The target is a cupin domain-containing protein from Betaproteobacteria.

Target sequence: MKPGEKYTAQYMVAVFTPGMTTPVHRHPGPEAWYTLSGEVCLETPNGKVVGRAGESTIVPAGPPMKLTATGTEKRRSLVLILHETSEPSGILASDWTPKGLCK

Starting minibinder sequence: GKTTLETFNLEIDEAIEQLKKMLRESKNPEHRIILRSAISLVEFAKKKGLKALVTIVYLSKEGDKISVTIDVSN

Predicted complex (target, then binder):
Amino acid sequence: MKPGEKYTAQYMVAVFTPGMTTPVHRHPGPEAWYTLSGEVCLETPNGKVVGRAGESTIVPAGPPMKLTATGTEKRRSLVLILHETSEPSGILASDWTPKGLCK
Amino acid sequence: GKTTLETFNLEIDEAIEQLKKMLRESKNPEHRIILRSAISLVEFAKKKGLKALVTIVYLSKEGDKISVTIDVSN
């Protein structure tokens, strides 16, 4: 953390119905989820990460990503996004196209 | 659903007390977990002398989006 800089911690419960997906985006800061129910699939240039109920996932700042709720139940996760307050929490990205690894 | 926004501009000890008040009033288990984590995060910021803004977003029983922001000043 930079001295004198202000940091934002954004807490939410993320709820996605099956098949819902994000646009392709990236985060200036890290994100963490703890998945309560359902299943979530995150595609990055390095492959996919699947989160299931009872699992925690760390999403690093930087790489572009696309998130999809996979499976048959609503995805519910506790989410923390941490970033410098001067930065947006997320930024649309057009420099990468997913391979469709999350269906 | 409607969106409700609240912003508190509080010194750090006041921010901790506001979050504890919200925790005492909350009956939603997921919101209570979030609030405990937010309290711990602000207590950490206090120990380290960090400036913080904490935003908590949740849905009411009626489906309204509620966003509470606590802007912590030194």

All structures and binding outcomes described here are computed predictions, not measurements.

The first step is V54→I, in the binder's second strand, where valine rests against target Y11. The change is predicted to be unfavorable for binding. The variant has no reliable placement on the target, so the cause is uncertain, but the space beside the tyrosine ring may be too tight for an extra methyl group. The starting design remains the current lead.

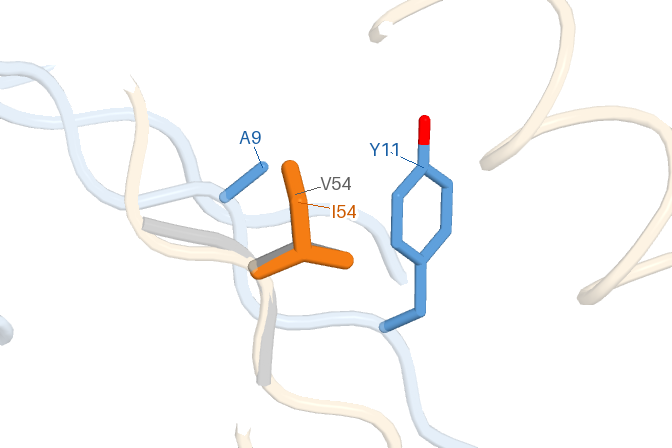
V54→I near target A9 and Y11, with the old side chain in gray, the new one in orange and target residues in blue. In every panel, a dashed line is a polar contact in that particular model; the description keeps to bonds found in a majority of the models.

Next comes S37→I + V57→M. Binder S37, in the second helix, lies against target Y11 and hydrogen-bonds to it, while binder V57 pairs with that tyrosine backbone to backbone. For this variant, the predicted strength of binding shrinks sharply, and no dependable complex emerges. Replacing a small hydroxyl with a branched hydrocarbon could cost a hydrogen bond and crowd the ring, though the methionine may share the blame.

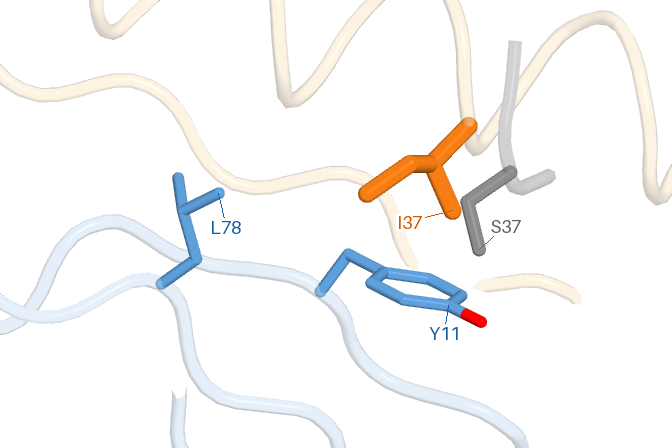
S37→I beside target Y11 and L78.

I33→L alters a helix residue that leans on target L78. Modelled binding is far weaker than that of the current lead, and the binder's position becomes uncertain. Leucine matches isoleucine in size and differs in branching, which suggests that shape matters here as well as hydrophobicity.

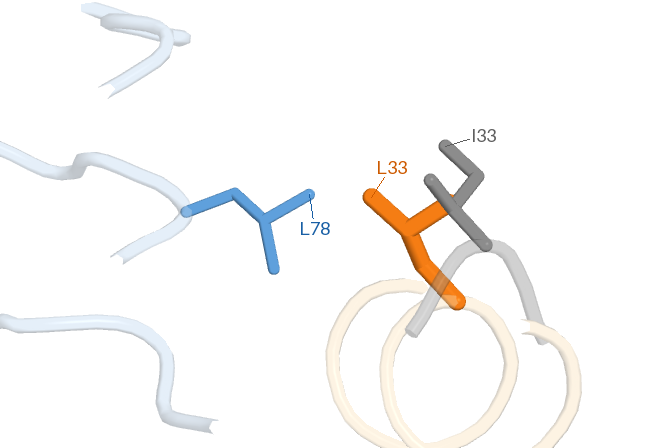
I33→L beside target L78.

K51→L replaces a strand lysine that lies along target K6 and pairs with the backbone of target Y7. The variant shows much poorer predicted binding, with no trustworthy arrangement to inspect. Leucine could make the same backbone bond, so the loss probably involves the side chain, perhaps because this polar spot suits a hydrocarbon badly.

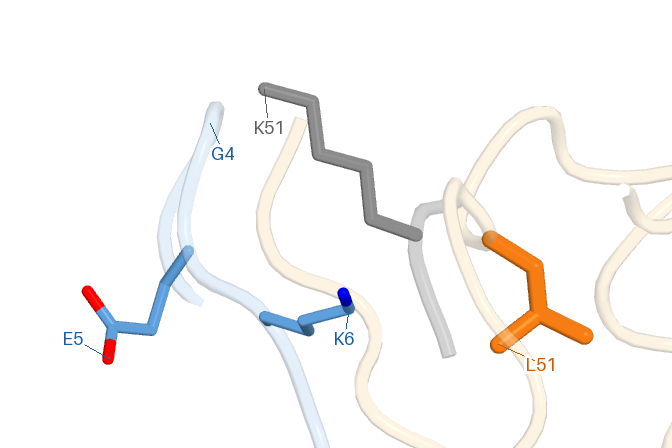
K51→L, superimposed on the earlier pose, with target G4, E5 and K6.

V57→W + D71→Y brings in aromatics where binder V57 pairs with target Y11 and where binder D71, on the third strand, forms a salt bridge with target K6. In the prediction, the pair seems to hurt binding. The binder docks differently, with Y71 against target T8 and T85 and W57 lacking a lasting partner. Either the lost charge or the added bulk could be responsible.

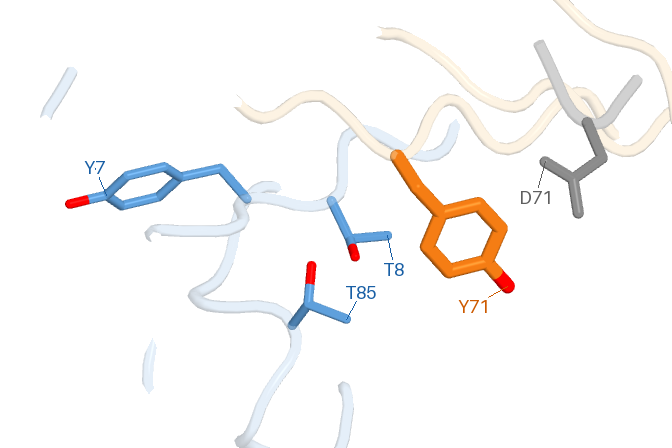
D71→Y with target Y7, T8 and T85, the old binder superimposed on the new pose.

V57→N changes only the valine that pairs with the backbone of target Y11. It is computed to be favorable for binding, and the variant becomes the current lead. N57 keeps the pairing, adds a side-chain hydrogen bond to the backbone of target Y11, and touches target M12. A small amide plausibly suits a strand edge, where backbone groups are available for hydrogen bonding.

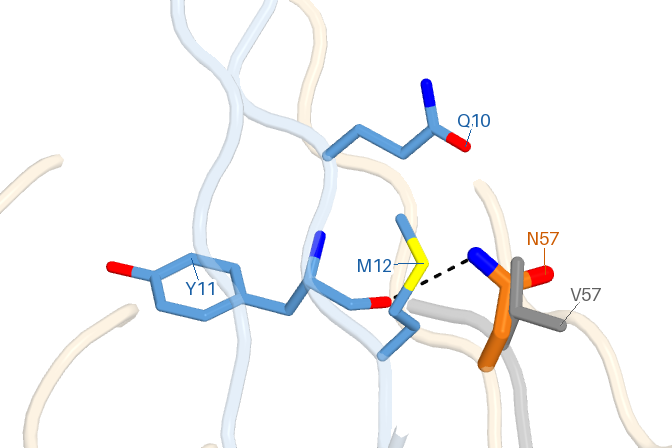
V57→N alongside target Q10, Y11 and M12.

L53→N acts on the same binder strand, where leucine covers target T8 and its backbone pairs with target Y7 and A9. The predicted strength of binding persists at about the same level, and the change is not kept. N53 preserves those contacts and also touches and hydrogen-bonds to target K6. The new bond may only repay the cost of taking polar groups out of water.

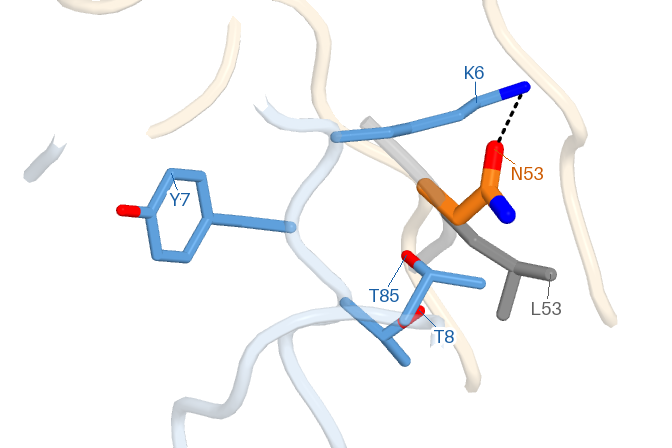
L53→N among target K6, Y7, T8 and T85.

L53→F puts a ring on that same leucine site, over target T8. Expected binding is weaker than that of the current lead. The binder shifts to another pose, in which F53 makes no consistent contact with the target. Since leucine and asparagine both fit, the ring is probably too bulky for this stretch of paired strands.

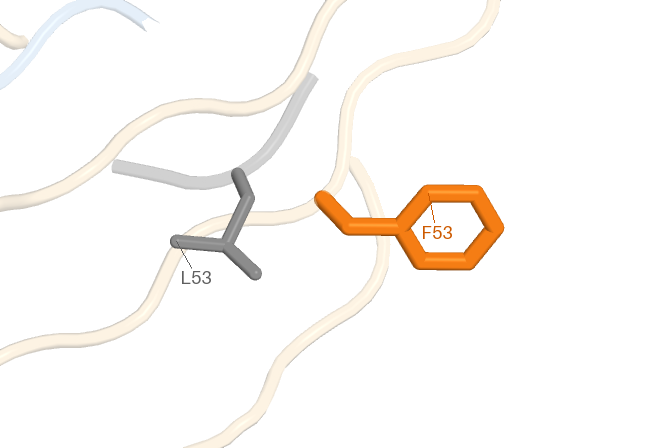
L53→F, the old binder superimposed on the new pose, with no target residue near enough to draw.

The following step is E30→D + L53→F + V54→M. Binder E30 touches target L36 and forms a salt bridge with target R76, while L53 and V54 meet target T8 and Y11, respectively. The variant shows far poorer computed binding and cannot be placed with confidence. L53→F already did harm alone, and a shorter acid or a longer residue beside the tyrosine might add to it.

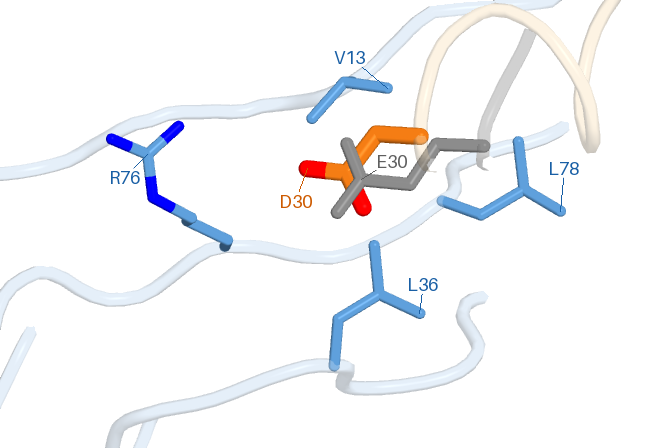
E30→D with target V13, L36, R76 and L78.

In L41→K + A52→I + D71→Y, the binder's helix leucine contacts target A9, its alanine grazes target K6 and Y7, and its aspartate pairs with the charge of target K6. The combination seems to hurt modelled binding badly, leaving no credible complex. Burying a lysine and removing a salt bridge are both plausible costs, but the changes cannot be separated.

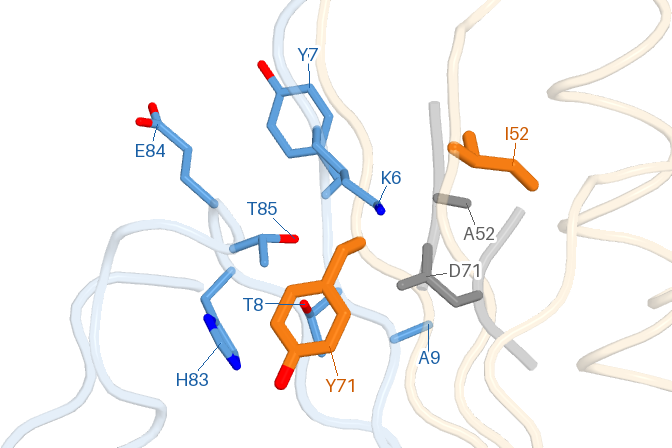
D71→Y and A52→I, superimposed on the earlier pose, with target K6, Y7, T8, A9, H83, E84 and T85.

L41→F enlarges the leucine that contacts target A9. This is favorable for predicted binding, and it joins N57 in the current lead. The ring reaches target Y7 and L82 as well as A9, apparently filling a hydrophobic patch that leucine only partly covered. Elsewhere, binder L50 meets target Y7, and binder K51 and N57 gain backbone bonds to target E5 and V13, respectively. The strand pairing thus lengthens at both ends, although binder T55 loses touch with target Q10.

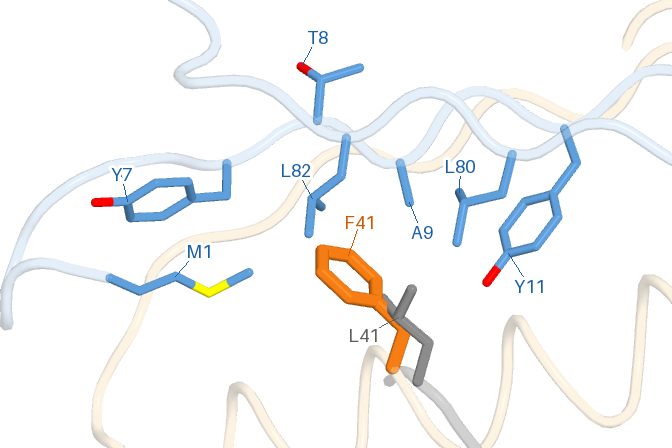
L41→F among target M1, Y7, T8, A9, Y11, L80 and L82.

L53→N + S67→N combines a change at the leucine over target T8 with one at a third-strand serine that has no regular target contact. The computed strength of binding grows, and both changes are carried forward. N53 keeps its backbone pairing and hydrogen-bonds to target T8, while N67 stays out of contact. Binder Y58 now meets target V13, and binder L59 and K61 engage target R76, though the N57 side chain gives up its bond to target Y11. L53→N was neutral earlier, so the gain could reflect N67, the presence of F41, or the combination.

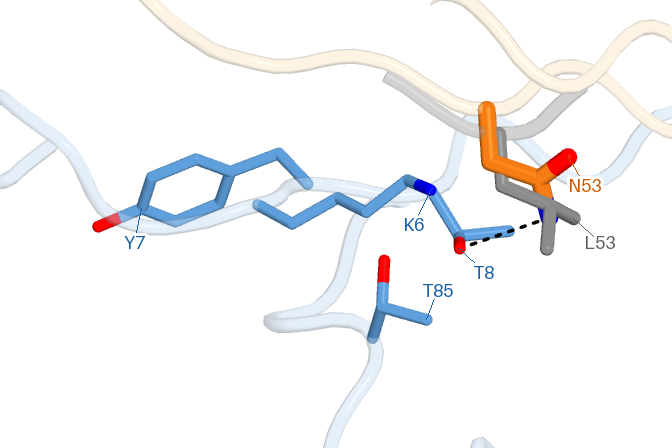
L53→N with target K6, Y7, T8 and T85.

N53→L + K61→Q + V72→D replaces the asparagine bonded to target T8, a loop lysine resting on target R76, and a valine that just brushes target K6. Predicted binding is far weaker than that of the current lead, with no well-defined pose. Leucine was tolerated at position 53 before, so suspicion falls more on the other changes. An aspartate in place of valine might, for example, destabilize the binder's third strand.

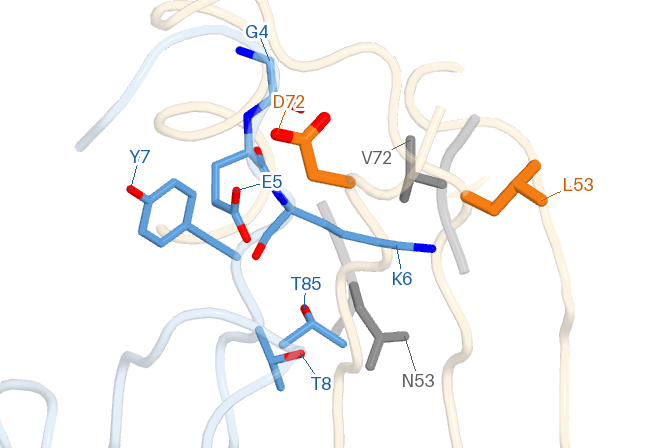
N53→L and V72→D, superimposed on the earlier pose, with target G4, E5, K6, Y7, T8 and T85.

E30→H + D71→N exchanges the acids that form salt bridges with target R76 and K6. The variant shows much poorer modelled binding. In an altered pose, H30 still touches target L36 and N71 hydrogen-bonds to target T8, but neither salt bridge survives. The charge pairs likely help orient the binder, although their separate contributions are unknown.

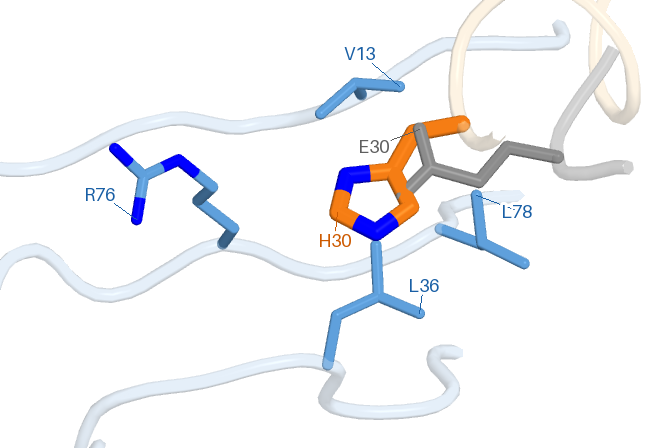
E30→H with target V13, L36, R76 and L78.

T7→K falls in the binder's first strand, at a threonine with no persistent target contact. The change seems to hurt predicted binding severely, and the variant has no reliable placement. The interface contacts do not explain this.

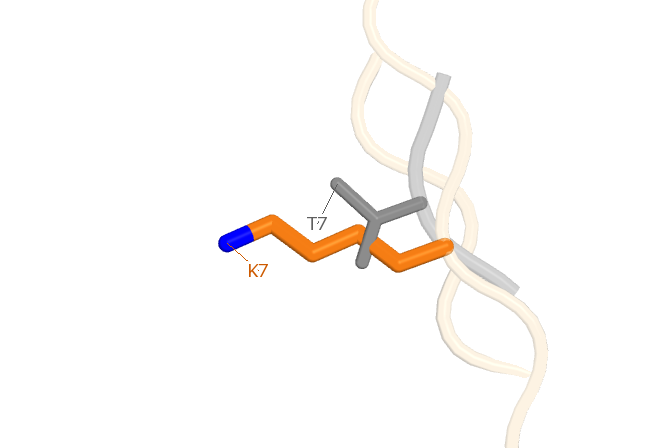
T7→K, superimposed on the earlier pose, with no target residue near enough to draw.

L5→T changes another first-strand residue that makes no sustained contact with the target. It is computed to be strongly unfavorable for binding. T5 also stays out of contact, yet the binder docks differently. The effect is presumably indirect, perhaps because the leucine supports the binder's own fold.

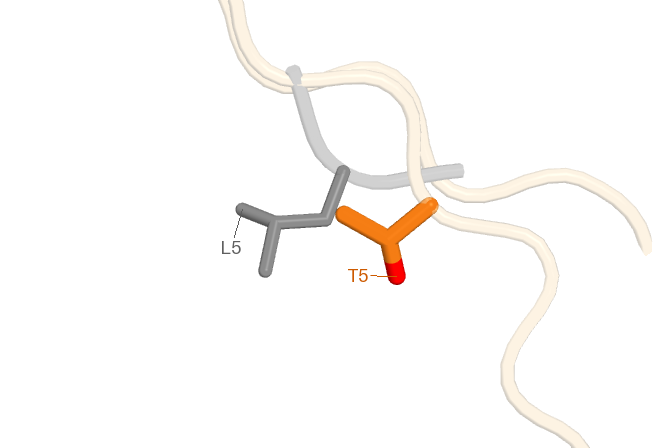
L5→T, the old binder superimposed on the new pose, with no target residue in drawing range.

In F44→R + A52→F + T55→V, binder F44 lightly touches target M1, A52 skims target K6 and Y7, and T55 pairs with the backbone of target A9 and Y11. The expected strength of binding shrinks greatly, and no convincing complex forms. A large ring at position 52 might obstruct strand pairing, in keeping with the earlier variant containing A52→I, but neither substitution was tried alone.

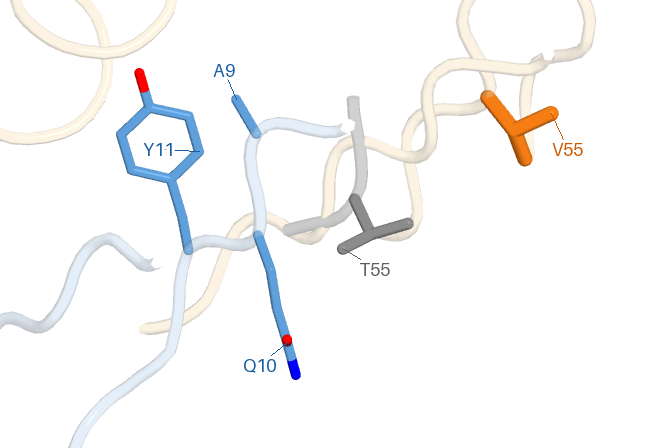
T55→V, superimposed on the earlier pose, with target A9, Q10 and Y11.

T7→K + I12→S + N28→D alters the binder's first strand, first helix and a loop, all at residues without stable target contacts. Predicted binding is stronger than that of the current lead, and all three changes are kept. The new residues also stay off the target, but binder Y58 gains a hydrogen bond to target R76. A subtle adjustment of the fold is possible, though the contacts do not reveal how it would arise. T7→K alone was very damaging, so the effect of a change can depend on what accompanies it.

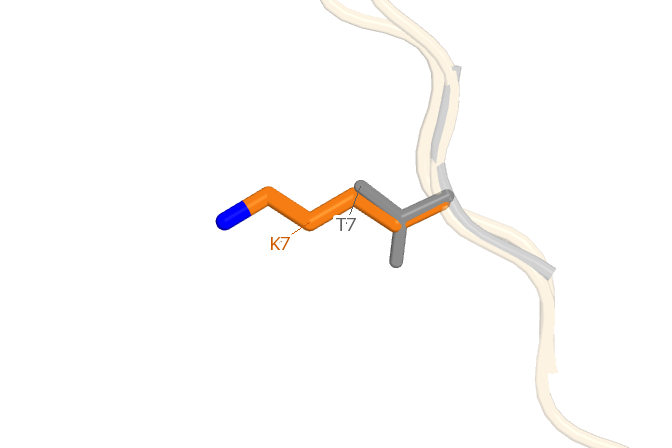
T7→K, with no target residue near enough to draw.

The best design overall carries T7→K + I12→S + N28→D + L41→F + L53→N + V57→N + S67→N. It is predicted to bind far better than the starting design, and its interface is modelled with confidence.

Final sequence: GKTTLEKFNLESDEAIEQLKKMLRESKDPEHRIILRSAISFVEFAKKKGLKANVTINYLSKEGDKINVTIDVSN

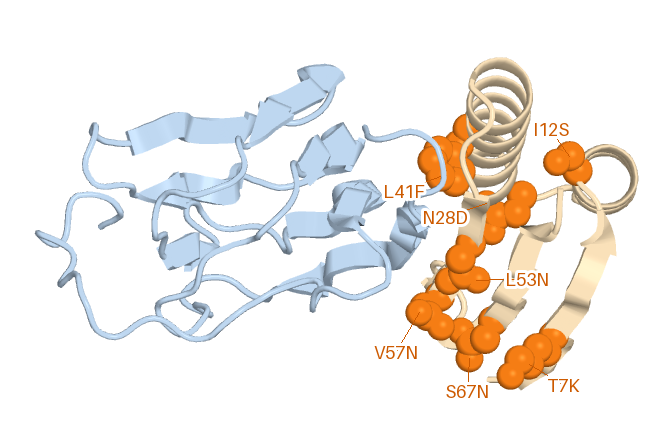
The whole final complex, with the target in pale blue, the binder in pale orange and the side chains that differ from the start as orange spheres.

The predictions favor a binder that lays a strand alongside the target's, with binder positions 51, 53, 55 and 57 bonding to the target backbone between E5 and V13. Polar side chains suit these positions: lysine at 51, threonine at 55 and asparagine at 53 and 57, with leucine also tolerated at 53. Target Y11 is the central side chain, surrounded by binder I34, S37, A38, V54 and I56, and the small serine and valine appear worth preserving. On the helix, the preferred hydrophobic residues are isoleucine at 33, against target L78, and phenylalanine at 41, against target Y7, A9 and L82. The favored designs also keep acids at 30 and 71, opposite target R76 and K6, while binder Y58, L59 and K61 gather around that arginine.

The predictions argue against a ring at binder position 53, leucine at 33 or 51, extra bulk at 54 and threonine at 5. Combined changes also warn, less directly, against enlarging positions 37 or 52, putting a charge at 41, or giving up the salt bridges. Positions away from the interface can move predicted binding in either direction, so they are best judged in the combination in which they will be used.